Mutating a minibinder against an NPH3 domain-containing protein

The target is an NPH3 domain-containing protein from Mesangiospermae.

Target sequence: MIPGDRGSVSVGFLLRLLSIANYLRASPMTKAEHIRRSSLQFEEATVNDLLFPLHSTSEGHSYDIDLVVSVLESLVVLWRRISPAATSQFMASIRKVGKLVDSYLLVAAKDVNMPVSKIVSLSEALPDIARPEHDGLCKAINTYLKVSY

Starting binder sequence: SPKIALKMRLTNELFDIINEQIGELKAAGAEEPGNKKHIKEMRDTYAKLAQWRKDEVARLEALQQ

A model of the two together, with the target as the first chain:
């Protein structure tokens, strides 16, 4: 293992901290810091890392989509700052995130109580360059239509 | 290590918030059924966070060996 680089706190742990900060209704400043830190390592996340429980039962669905969208929005801001100096490694990272989000979208699409507005919000969170191929997104959308309609 | 200690600062802030919320619930009436339930939820959250912190420290220490 490469010490210093491999000694960083895992993104899974950072995302768990964000979920708890959100549940505790931490200050906007504190929550924003957790969002920012999670976005910096987001490509290392797994679908399981994104399964934030929705702690309010008023909406009826299981996952906090808006929290994931907030992390993606922070990440997209970072991408826009780097985009003019894009490298093949940077583009690979963007595409990796696109696949991760489409996989998460598929999990969300299988929830019979998931509002269409959340599916749309999540699908629109990424720029087109993250999805050079649309088969993952199409699969998630078709699944949503099958499950919910 | 200094990296582990620094990363745990964010966790400590959340522990402090949990303890503050428990304290507020006790002051409002620890035996009220809604408050009693919420105190239990906060203690469960504390235990979960403590376990995740322990696991992450162990993972980081293993990487430094």
């Amino acid at each position: 293992m490469i010490p210093g680089d491999r000694g960083s706190v895992s993104v899974g742990f950072l995302l768990r901290l964000l979920s708890i900060a959100n549940y505790l209704r931490a200050s906007p400043m504190t929550k924003a810091e957790h969002i920012r830190r999670s976005s910096l390592q987001f490509e290392e996340a797994t679908v399981n890392d994104l399964l934030f429980p929705l702690h309010s039962t008023s909406e009826g669905h299981s996952y906090d989509i808006d929290l994931v969208v907030s992390v993606l929005e922070s990440l997209v801001v970072l991408w826009r700052r780097i985009s003019p100096a894009a490298t093949s490694q940077f583009m690979a990272s963007i595409r990796k995130v696109g696949k991760l989000v489409d996989s998460y979208l598929l999990v969300a699409a299988k929830d019979v109580n998931m509002p269409v507005s959340k599916i749309v919000s999540l699908s629109e969170a990424l720029p087109d360059i993250a999805r050079p191929e649309h088969d993952g997104l199409c699969k998630a959308i078709n699944t949503y239509l099958k499950v919910s309609y | 290590s200094p990296k582990i200690a620094l990363k745990m600062r964010l966790t400590n802030e959340l522990f402090d918030i949990i303890n503050e919320q428990i304290g507020e619930l006790k002051a409002a009436g620890a035996e009220e059924p809604g408050n009693k339930k919420h105190i239990k939820e906060m203690r469960d959250t504390y235990a979960k966070l403590a376990q995740w912190r322990k696991d992450e420290v162990a993972r980081l220490e293993a990487l430094q060996q």

Nothing here is measured in an assay: the structures and all effects on binding are a model's predictions.

1. Q: The starting binder is the first parent. Its Glu56, in helix 2, lies against target Val9 and Phe13 and hydrogen-bonds to both the backbone and side chain of Ser10. Does the Glu56Thr mutant retain, exceed or fall short of the parent's predicted binding?

A: It falls far short, and Glu56 stays. The mutant cannot be placed reliably on the target, so its contacts are unknown. Threonine is probably too short to replace a carboxylate that reaches two parts of the same loop residue.

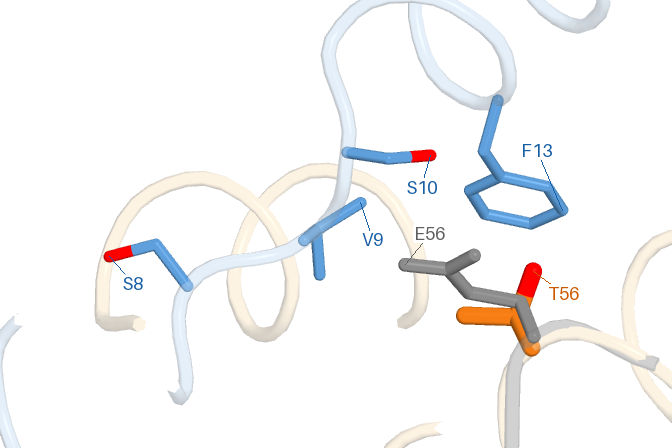
Glu56Thr laid onto the parent's pose, with the old side chain gray, the new one orange and target Ser8, Val9, Ser10 and Phe13 blue. Here and below, any dashes link polar atoms that lie close in one sampled model; the text counts only contacts that most of the models share.

2. Q: Binder Met42, in helix 2, rests on target Tyr23 and Leu24. Is Met42Leu predicted to harm or help the complex?

A: To help it, and this mutant becomes the parent. Leu42 only grazes target Leu24, while binder Leu6 gains contact with target Arg37 and binder Lys7 with target Leu14. Since local contact shrinks, the benefit may come from how the less flexible leucine settles the binder's helices.

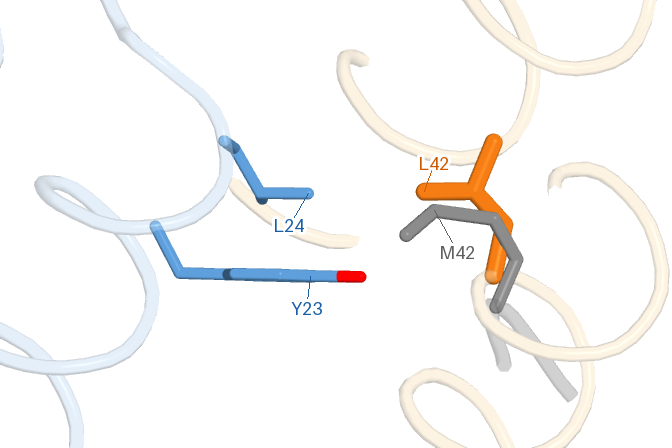
Met42Leu beside target Tyr23 and Leu24.

3. Q: Gln21, in binder helix 1, hydrogen-bonds to the backbone of target Leu24. For predicted binding, is Gln21Phe an upgrade or a downgrade?

A: A large downgrade, so the parent stands. Phe21 touches Leu24 but cannot form that bond. Binder Thr11 and Glu13 pick up target Phe13 and Thr30, respectively, while the contacts just gained by Leu6 and Lys7 disappear. Hydrophobic bulk seems a poor substitute for a polar partner to the target's backbone.

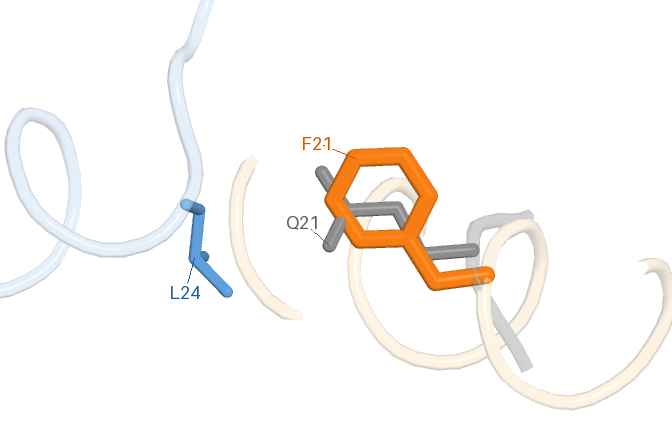
Gln21Phe beside target Leu24.

4. Q: In the parent, Arg59 of helix 2 leans on target Ser10. What consequence would you predict from Arg59Lys for target engagement?

A: Probably much weaker engagement, and Arg59 is kept. Lys59 finds no lasting contact. Binder Leu10 trades target Arg37 for Leu17, and binder Lys7 leaves target Leu14. The charge is unchanged, which suggests that the target's loop needs arginine's reach or its broad, flat tip.

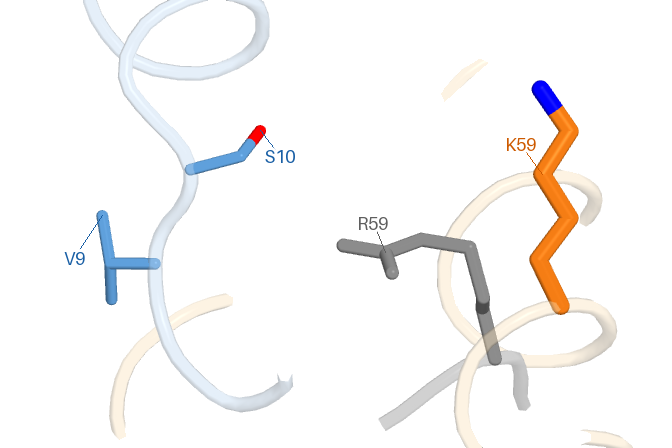
Arg59Lys with target Val9 and Ser10.

5. Q: In binder helix 2, His38 has no stable target contact, while Trp52 covers target Phe13, Arg16 and Ile20. Is modelled binding tighter or looser after His38Arg+Trp52Ile?

A: Tighter, and both mutations enter the parent. Arg38 hydrogen-bonds to target Tyr23, and Ile52 keeps Phe13 and Arg16 but not Ile20. Binder Lys7, Leu10 and Thr45 also give up some packing. The new bond may outweigh these losses, or the smaller isoleucine may fit better; the paired change cannot tell us which.

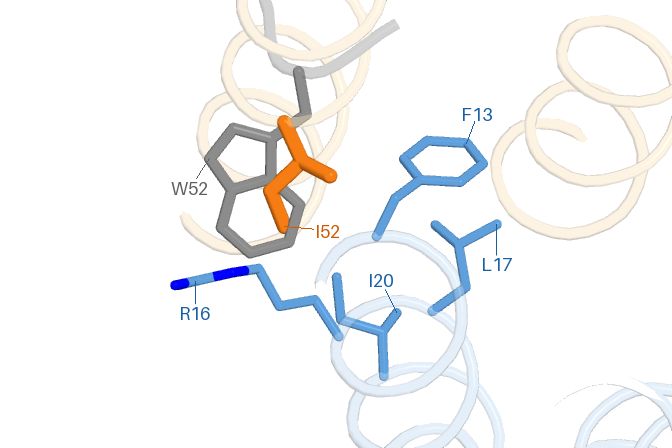
Trp52Ile with target Phe13, Arg16, Leu17 and Ile20.

6. Q: Glu41, in binder helix 2, just brushes target Tyr23. Gain, loss or no change in predicted binding from Glu41Gln?

A: Essentially no change, so Glu41 remains. Gln41 meets the tyrosine just as lightly. The mutation removes a charge while nearly preserving shape, so that charge appears to matter little.

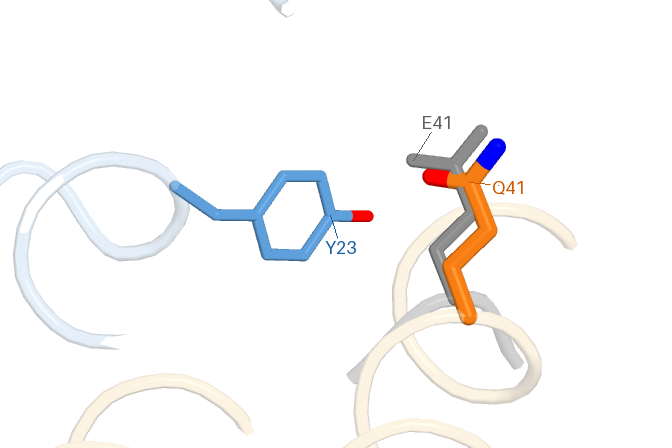
Glu41Gln beside target Tyr23.

7. Q: Binder Ile18, in helix 1, sits against target Leu24, and Arg38, in helix 2, hydrogen-bonds to target Tyr23. Does Ile18Met+Arg38Val retain, exceed or fall short of the parent's computed binding?

A: It falls far short, and neither mutation is kept. Met18 still touches Leu24, but Val38 has no steady hold on the target. Added packing by binder Leu14 and Leu49 does not compensate. The lost bond, valine's poor fit to helices and methionine's flexibility are all possible causes that this mutant cannot separate.

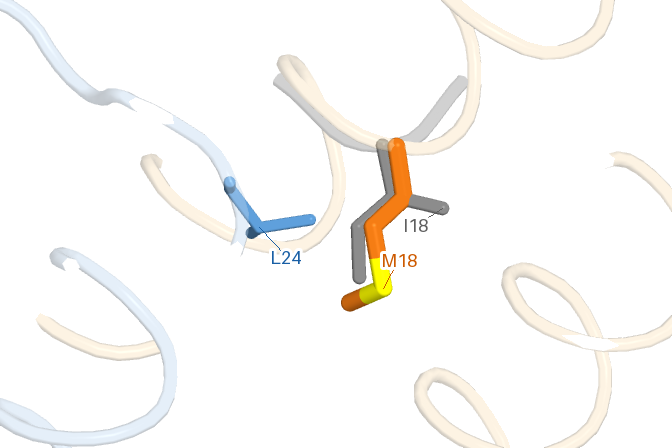
Ile18Met beside target Leu24.

8. Q: Ile17, in binder helix 1, also touches target Leu24. Is Ile17Phe harmful or helpful to the modelled complex?

A: Harmful, and Ile17 stays. The ring reaches target Ala26 as well as Leu24, but binder Gln21 loses its backbone hydrogen bond and binder Leu14 loses target Ile20. Binder Arg9 does move away from the like charge of target Arg37. The larger side chain probably nudges the helix off more valuable contacts.

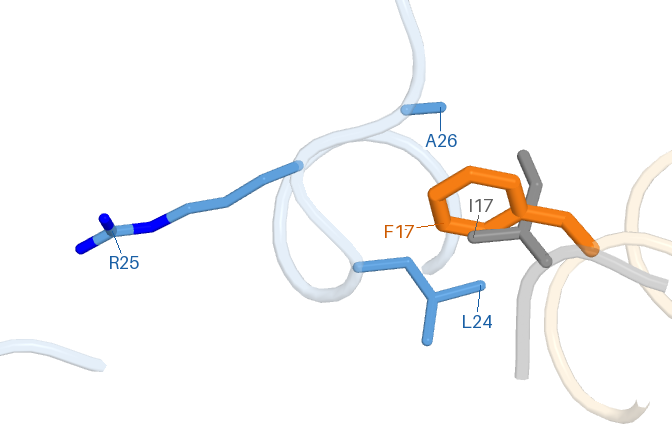
Ile17Phe with target Leu24, Arg25 and Ala26.

9. Q: Arg53, in binder helix 2, scarcely reaches target Phe13. For expected binding, is Arg53Trp an upgrade or a downgrade?

A: Neither; it is a sideways move and is not adopted. Trp53 lies against Phe13, and binder Arg9 forms a salt bridge with target Glu33. These added contacts do not explain the flat result.

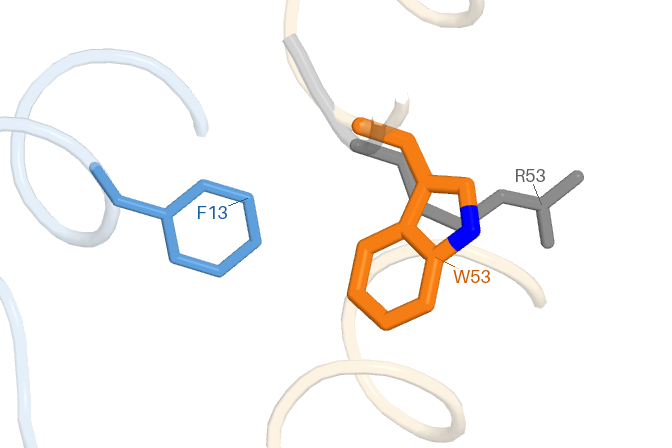
Arg53Trp beside target Phe13.

10. Q: Leu63, late in binder helix 2, skims target Arg6 and Gly7. What do you predict Leu63Trp does to target engagement?

A: Probably nothing, and the parent is unchanged. Trp63 settles on target Gly7, while binder Lys7 loses target Val9. A glycine in a loop offers little surface, so a large ring may have little to gain there.

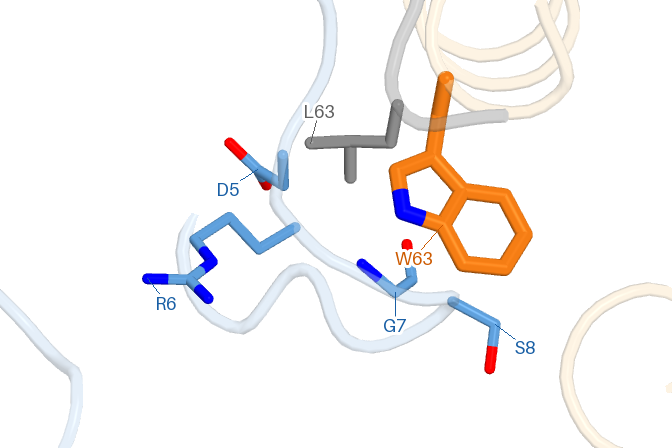
Leu63Trp with target Asp5, Arg6, Gly7 and Ser8.

11. Q: Gln65, in the binder's terminal loop, makes no persistent contact with the target. Tighter or looser predicted binding after Gln65Leu?

A: Neither, really, so Gln65 remains. Leu65 is equally detached, although the salt bridge between binder Arg9 and target Glu33 appears here too. A hydrophobic side chain presumably adds little without a surface to bury against.

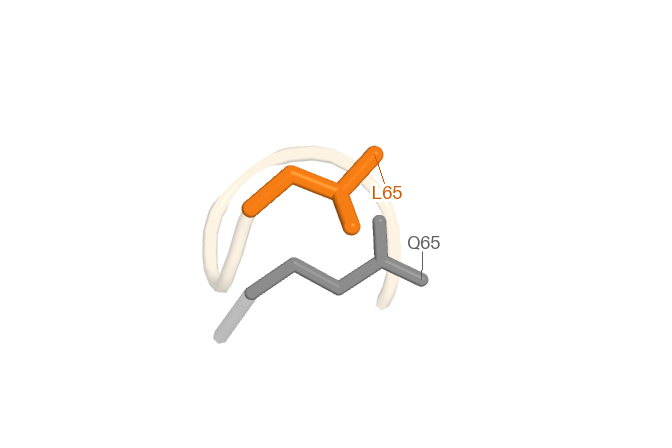
Gln65Leu, with no target residue near enough to draw.

12. Q: Lys7, in binder helix 1, lies across target Val9 and Phe13. Gain, loss or no change in computed binding from Lys7Ala?

A: A gain, and this mutant becomes the parent. Ala7 keeps only Phe13, but binder Lys3 now meets target Gly7, binder Leu6 meets target Val9, and binder Arg9 pairs with target Glu33. A small, helix-favoring residue may let its neighbors approach, while removing a charge from beside a hydrophobic patch.

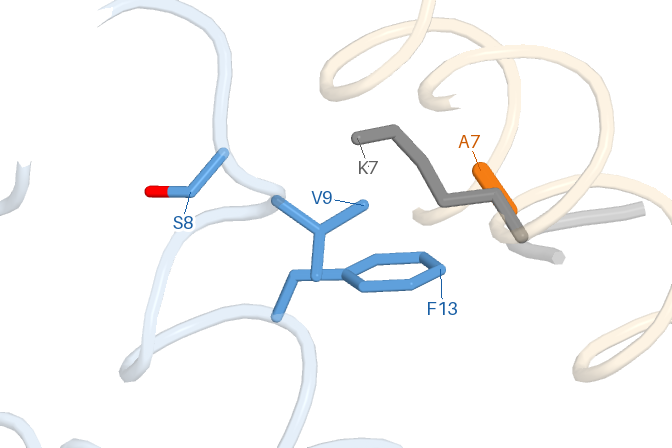
Lys7Ala with target Ser8, Val9 and Phe13.

13. Q: Glu13, in binder helix 1, makes glancing contact with target His34. Does Glu13Thr retain, exceed or fall short of the parent's predicted binding?

A: It retains it, without replacing the parent. Thr13 grazes target Thr30, and binder Leu10 loses target Leu17 and His34. Position 13 seems peripheral, though it is unclear why the lost packing costs so little.

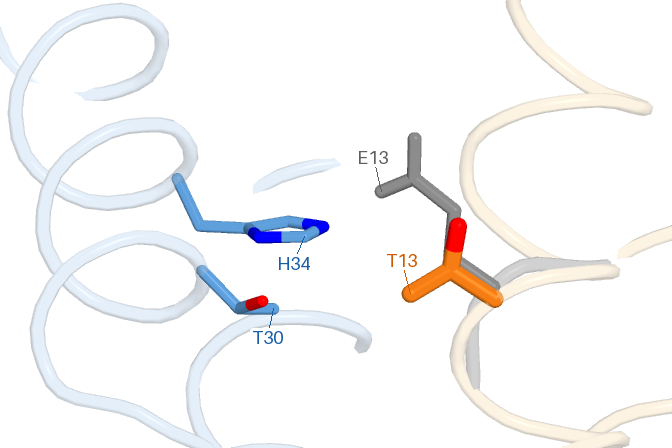
Glu13Thr with target Thr30 and His34.

14. Q: Binder Leu14, in helix 1, nestles among target Leu17, Ile20 and Ala21. Is Leu14Arg expected to harm or help the complex?

A: To harm it, so the leucine stays. Arg14 hydrogen-bonds to target His34 and the Leu17 backbone, and runs along Leu17, Ile20, Leu24 and His34. Binder Leu10 loses target Arg37. Burying a charge on this largely hydrophobic patch likely costs more than the new bonds repay.

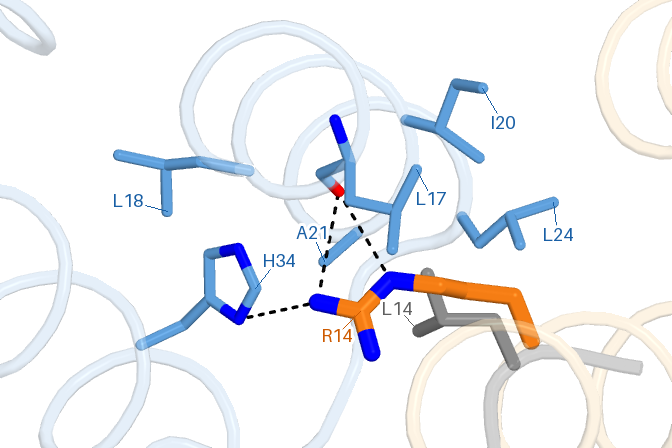
Leu14Arg with target Leu17, Leu18, Ile20, Ala21, Leu24 and His34.

15. Q: Thr11, in binder helix 1, contacts target Phe13 and Leu17. For modelled binding, is Thr11Ser an upgrade or a downgrade?

A: Neither; the move is sideways, and Thr11 is kept. Ser11 only brushes target Leu17, which binder Leu10 no longer touches. The packing supplied by threonine's methyl group appears dispensable.

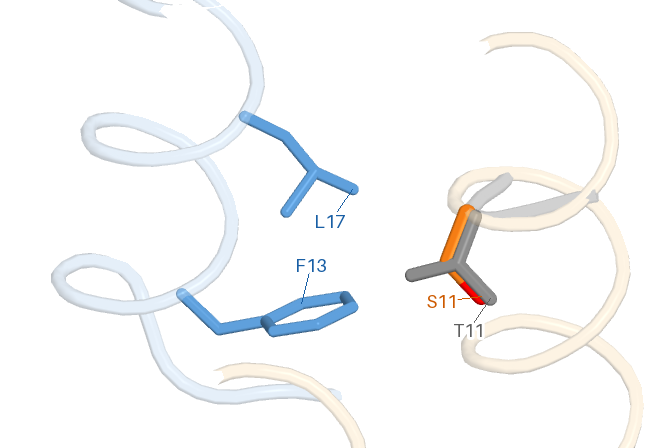
Thr11Ser with target Phe13 and Leu17.

16. Q: Lys3, early in binder helix 1, rests on target Gly7 and Ser8. What is the predicted consequence of Lys3Leu for target engagement?

A: Probably no change, and Lys3 remains. Leu3 touches the same loop residues, suggesting that a stretch of hydrocarbon serves here with or without a charge.

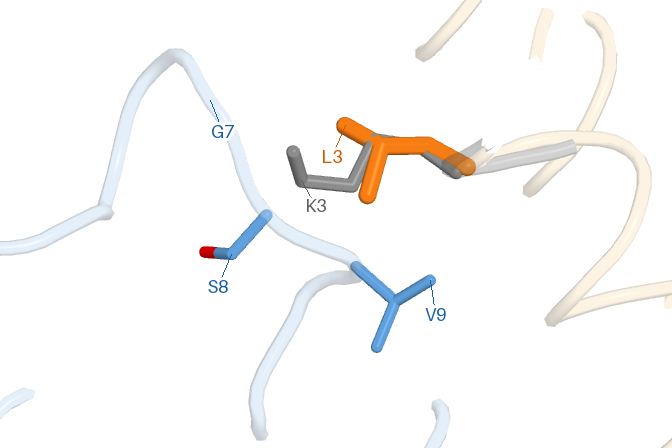
Lys3Leu with target Gly7, Ser8 and Val9.

17. Q: In binder helix 1, Leu10 touches target Leu17, His34 and Arg37, while Ile17 touches target Leu24. Is computed binding tighter or looser after Leu10Val+Ile17Val?

A: Neither, really, and the parent stands. Val10 meets target Phe13, Leu17 and Arg37, and Val17 keeps Leu24. Binder Glu13 gains a hydrogen bond to target His34 and a salt bridge to Arg37, and binder Leu14 also reaches His34. These gains may offset the loss of binder Arg9's salt bridge and of some packing by binder Leu6 and Arg38.

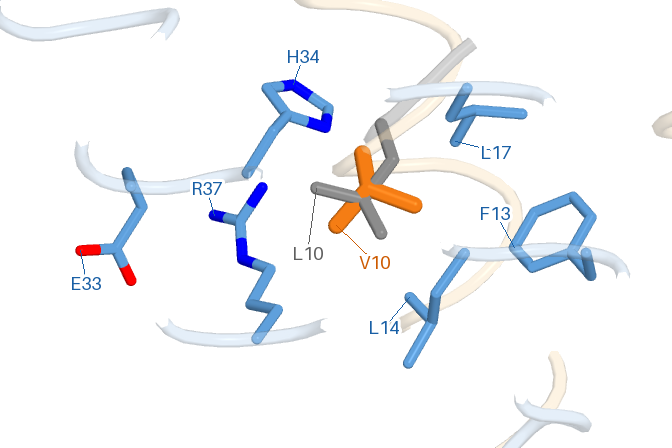
Leu10Val with target Phe13, Leu14, Leu17, Glu33, His34 and Arg37.

18. Q: Arg38, in binder helix 2, lies against target Tyr23 and hydrogen-bonds to it. Gain, loss or no change in expected binding from Arg38Tyr?

A: No real change, so Arg38 stays. Tyr38 hardly reaches Tyr23 and binder Thr45 loses touch with it, but binder Glu41 now supplies a hydrogen bond. The arginine is thus replaceable in the model, perhaps because a neighbor takes over its role.

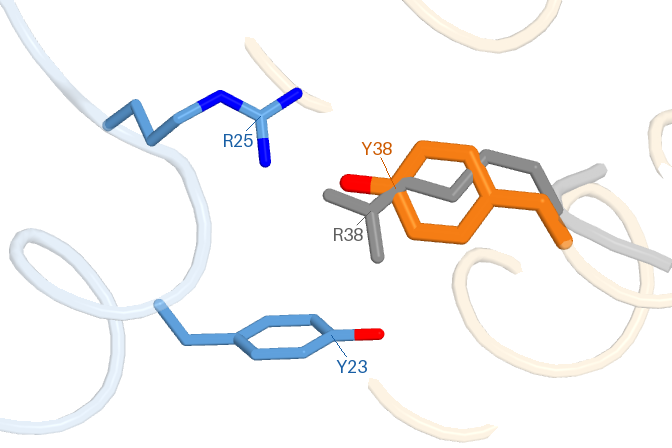
Arg38Tyr with target Tyr23 and Arg25.

19. Q: Leu49, in binder helix 2, sits on target Leu17 and Ile20. Does Leu49His retain, exceed or fall short of the parent's modelled binding?

A: It retains it, and is not carried forward. His49 covers the same residues, so its ring may offer enough surface to stand in for leucine. Binder Glu13 gains a hydrogen bond to target Thr30, while binder Arg9 and Leu10 lose target Glu33 and Leu17, respectively.

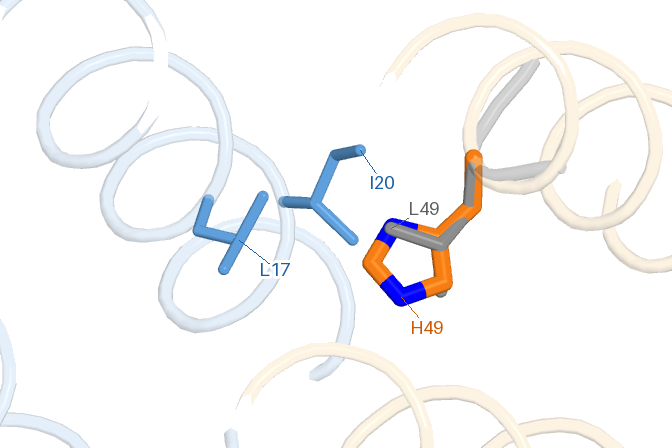
Leu49His with target Leu17 and Ile20.

The best design overall is mutant 12, which carries Lys7Ala+His38Arg+Met42Leu+Trp52Ile. It is predicted to bind far better than the starting binder, and its interface is modelled with confidence.

Final binder sequence: SPKIALAMRLTNELFDIINEQIGELKAAGAEEPGNKKRIKELRDTYAKLAQIRKDEVARLEALQQ

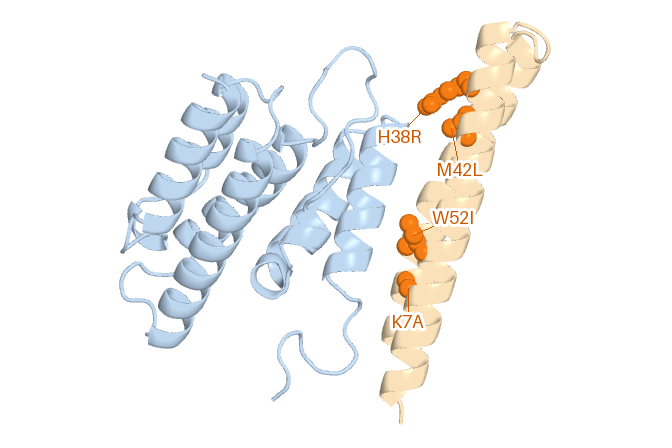
The whole final complex, with the target pale blue, the binder pale orange and the side chains that differ from the start as orange spheres.

The predictions favor a binder that covers the target's hydrophobic helical surface, formed by Phe13, Leu17, Ile20, Ala21 and Leu24, mainly with medium-sized aliphatic side chains. Binder Leu10, Leu14, Ile17 and Ile18 do this from helix 1, and Leu49 and Ile52 from helix 2. Alanine is preferred to lysine at binder position 7, and leucine to methionine at 42, although each makes less direct contact.

They also favor specific polar partners at both ends of that surface. Binder Glu56 and Arg59 hold the target's loop around Ser8 and Ser10, and binder Gln21 bonds to the backbone of target Leu24. The one replacement tried at each brings a large predicted loss. Binder Arg38 offers target Tyr23 a hydrogen bond, but its benefit is seen only together with Ile52, and tyrosine serves about as well at position 38.

The predictions argue against removing those polar partners at binder positions 21, 56 and 59, burying arginine at 14, enlarging 17 to phenylalanine, or combining methionine at 18 with valine at 38. Binder positions 3, 11, 13, 41, 49, 53, 63 and 65 tolerate the mutations tried, as do 10 and 17 when shortened together to valine. Extra hydrophobic bulk at the rim brings no predicted gain, so the favored approach is to preserve the polar anchors and fit the side chains between them without crowding.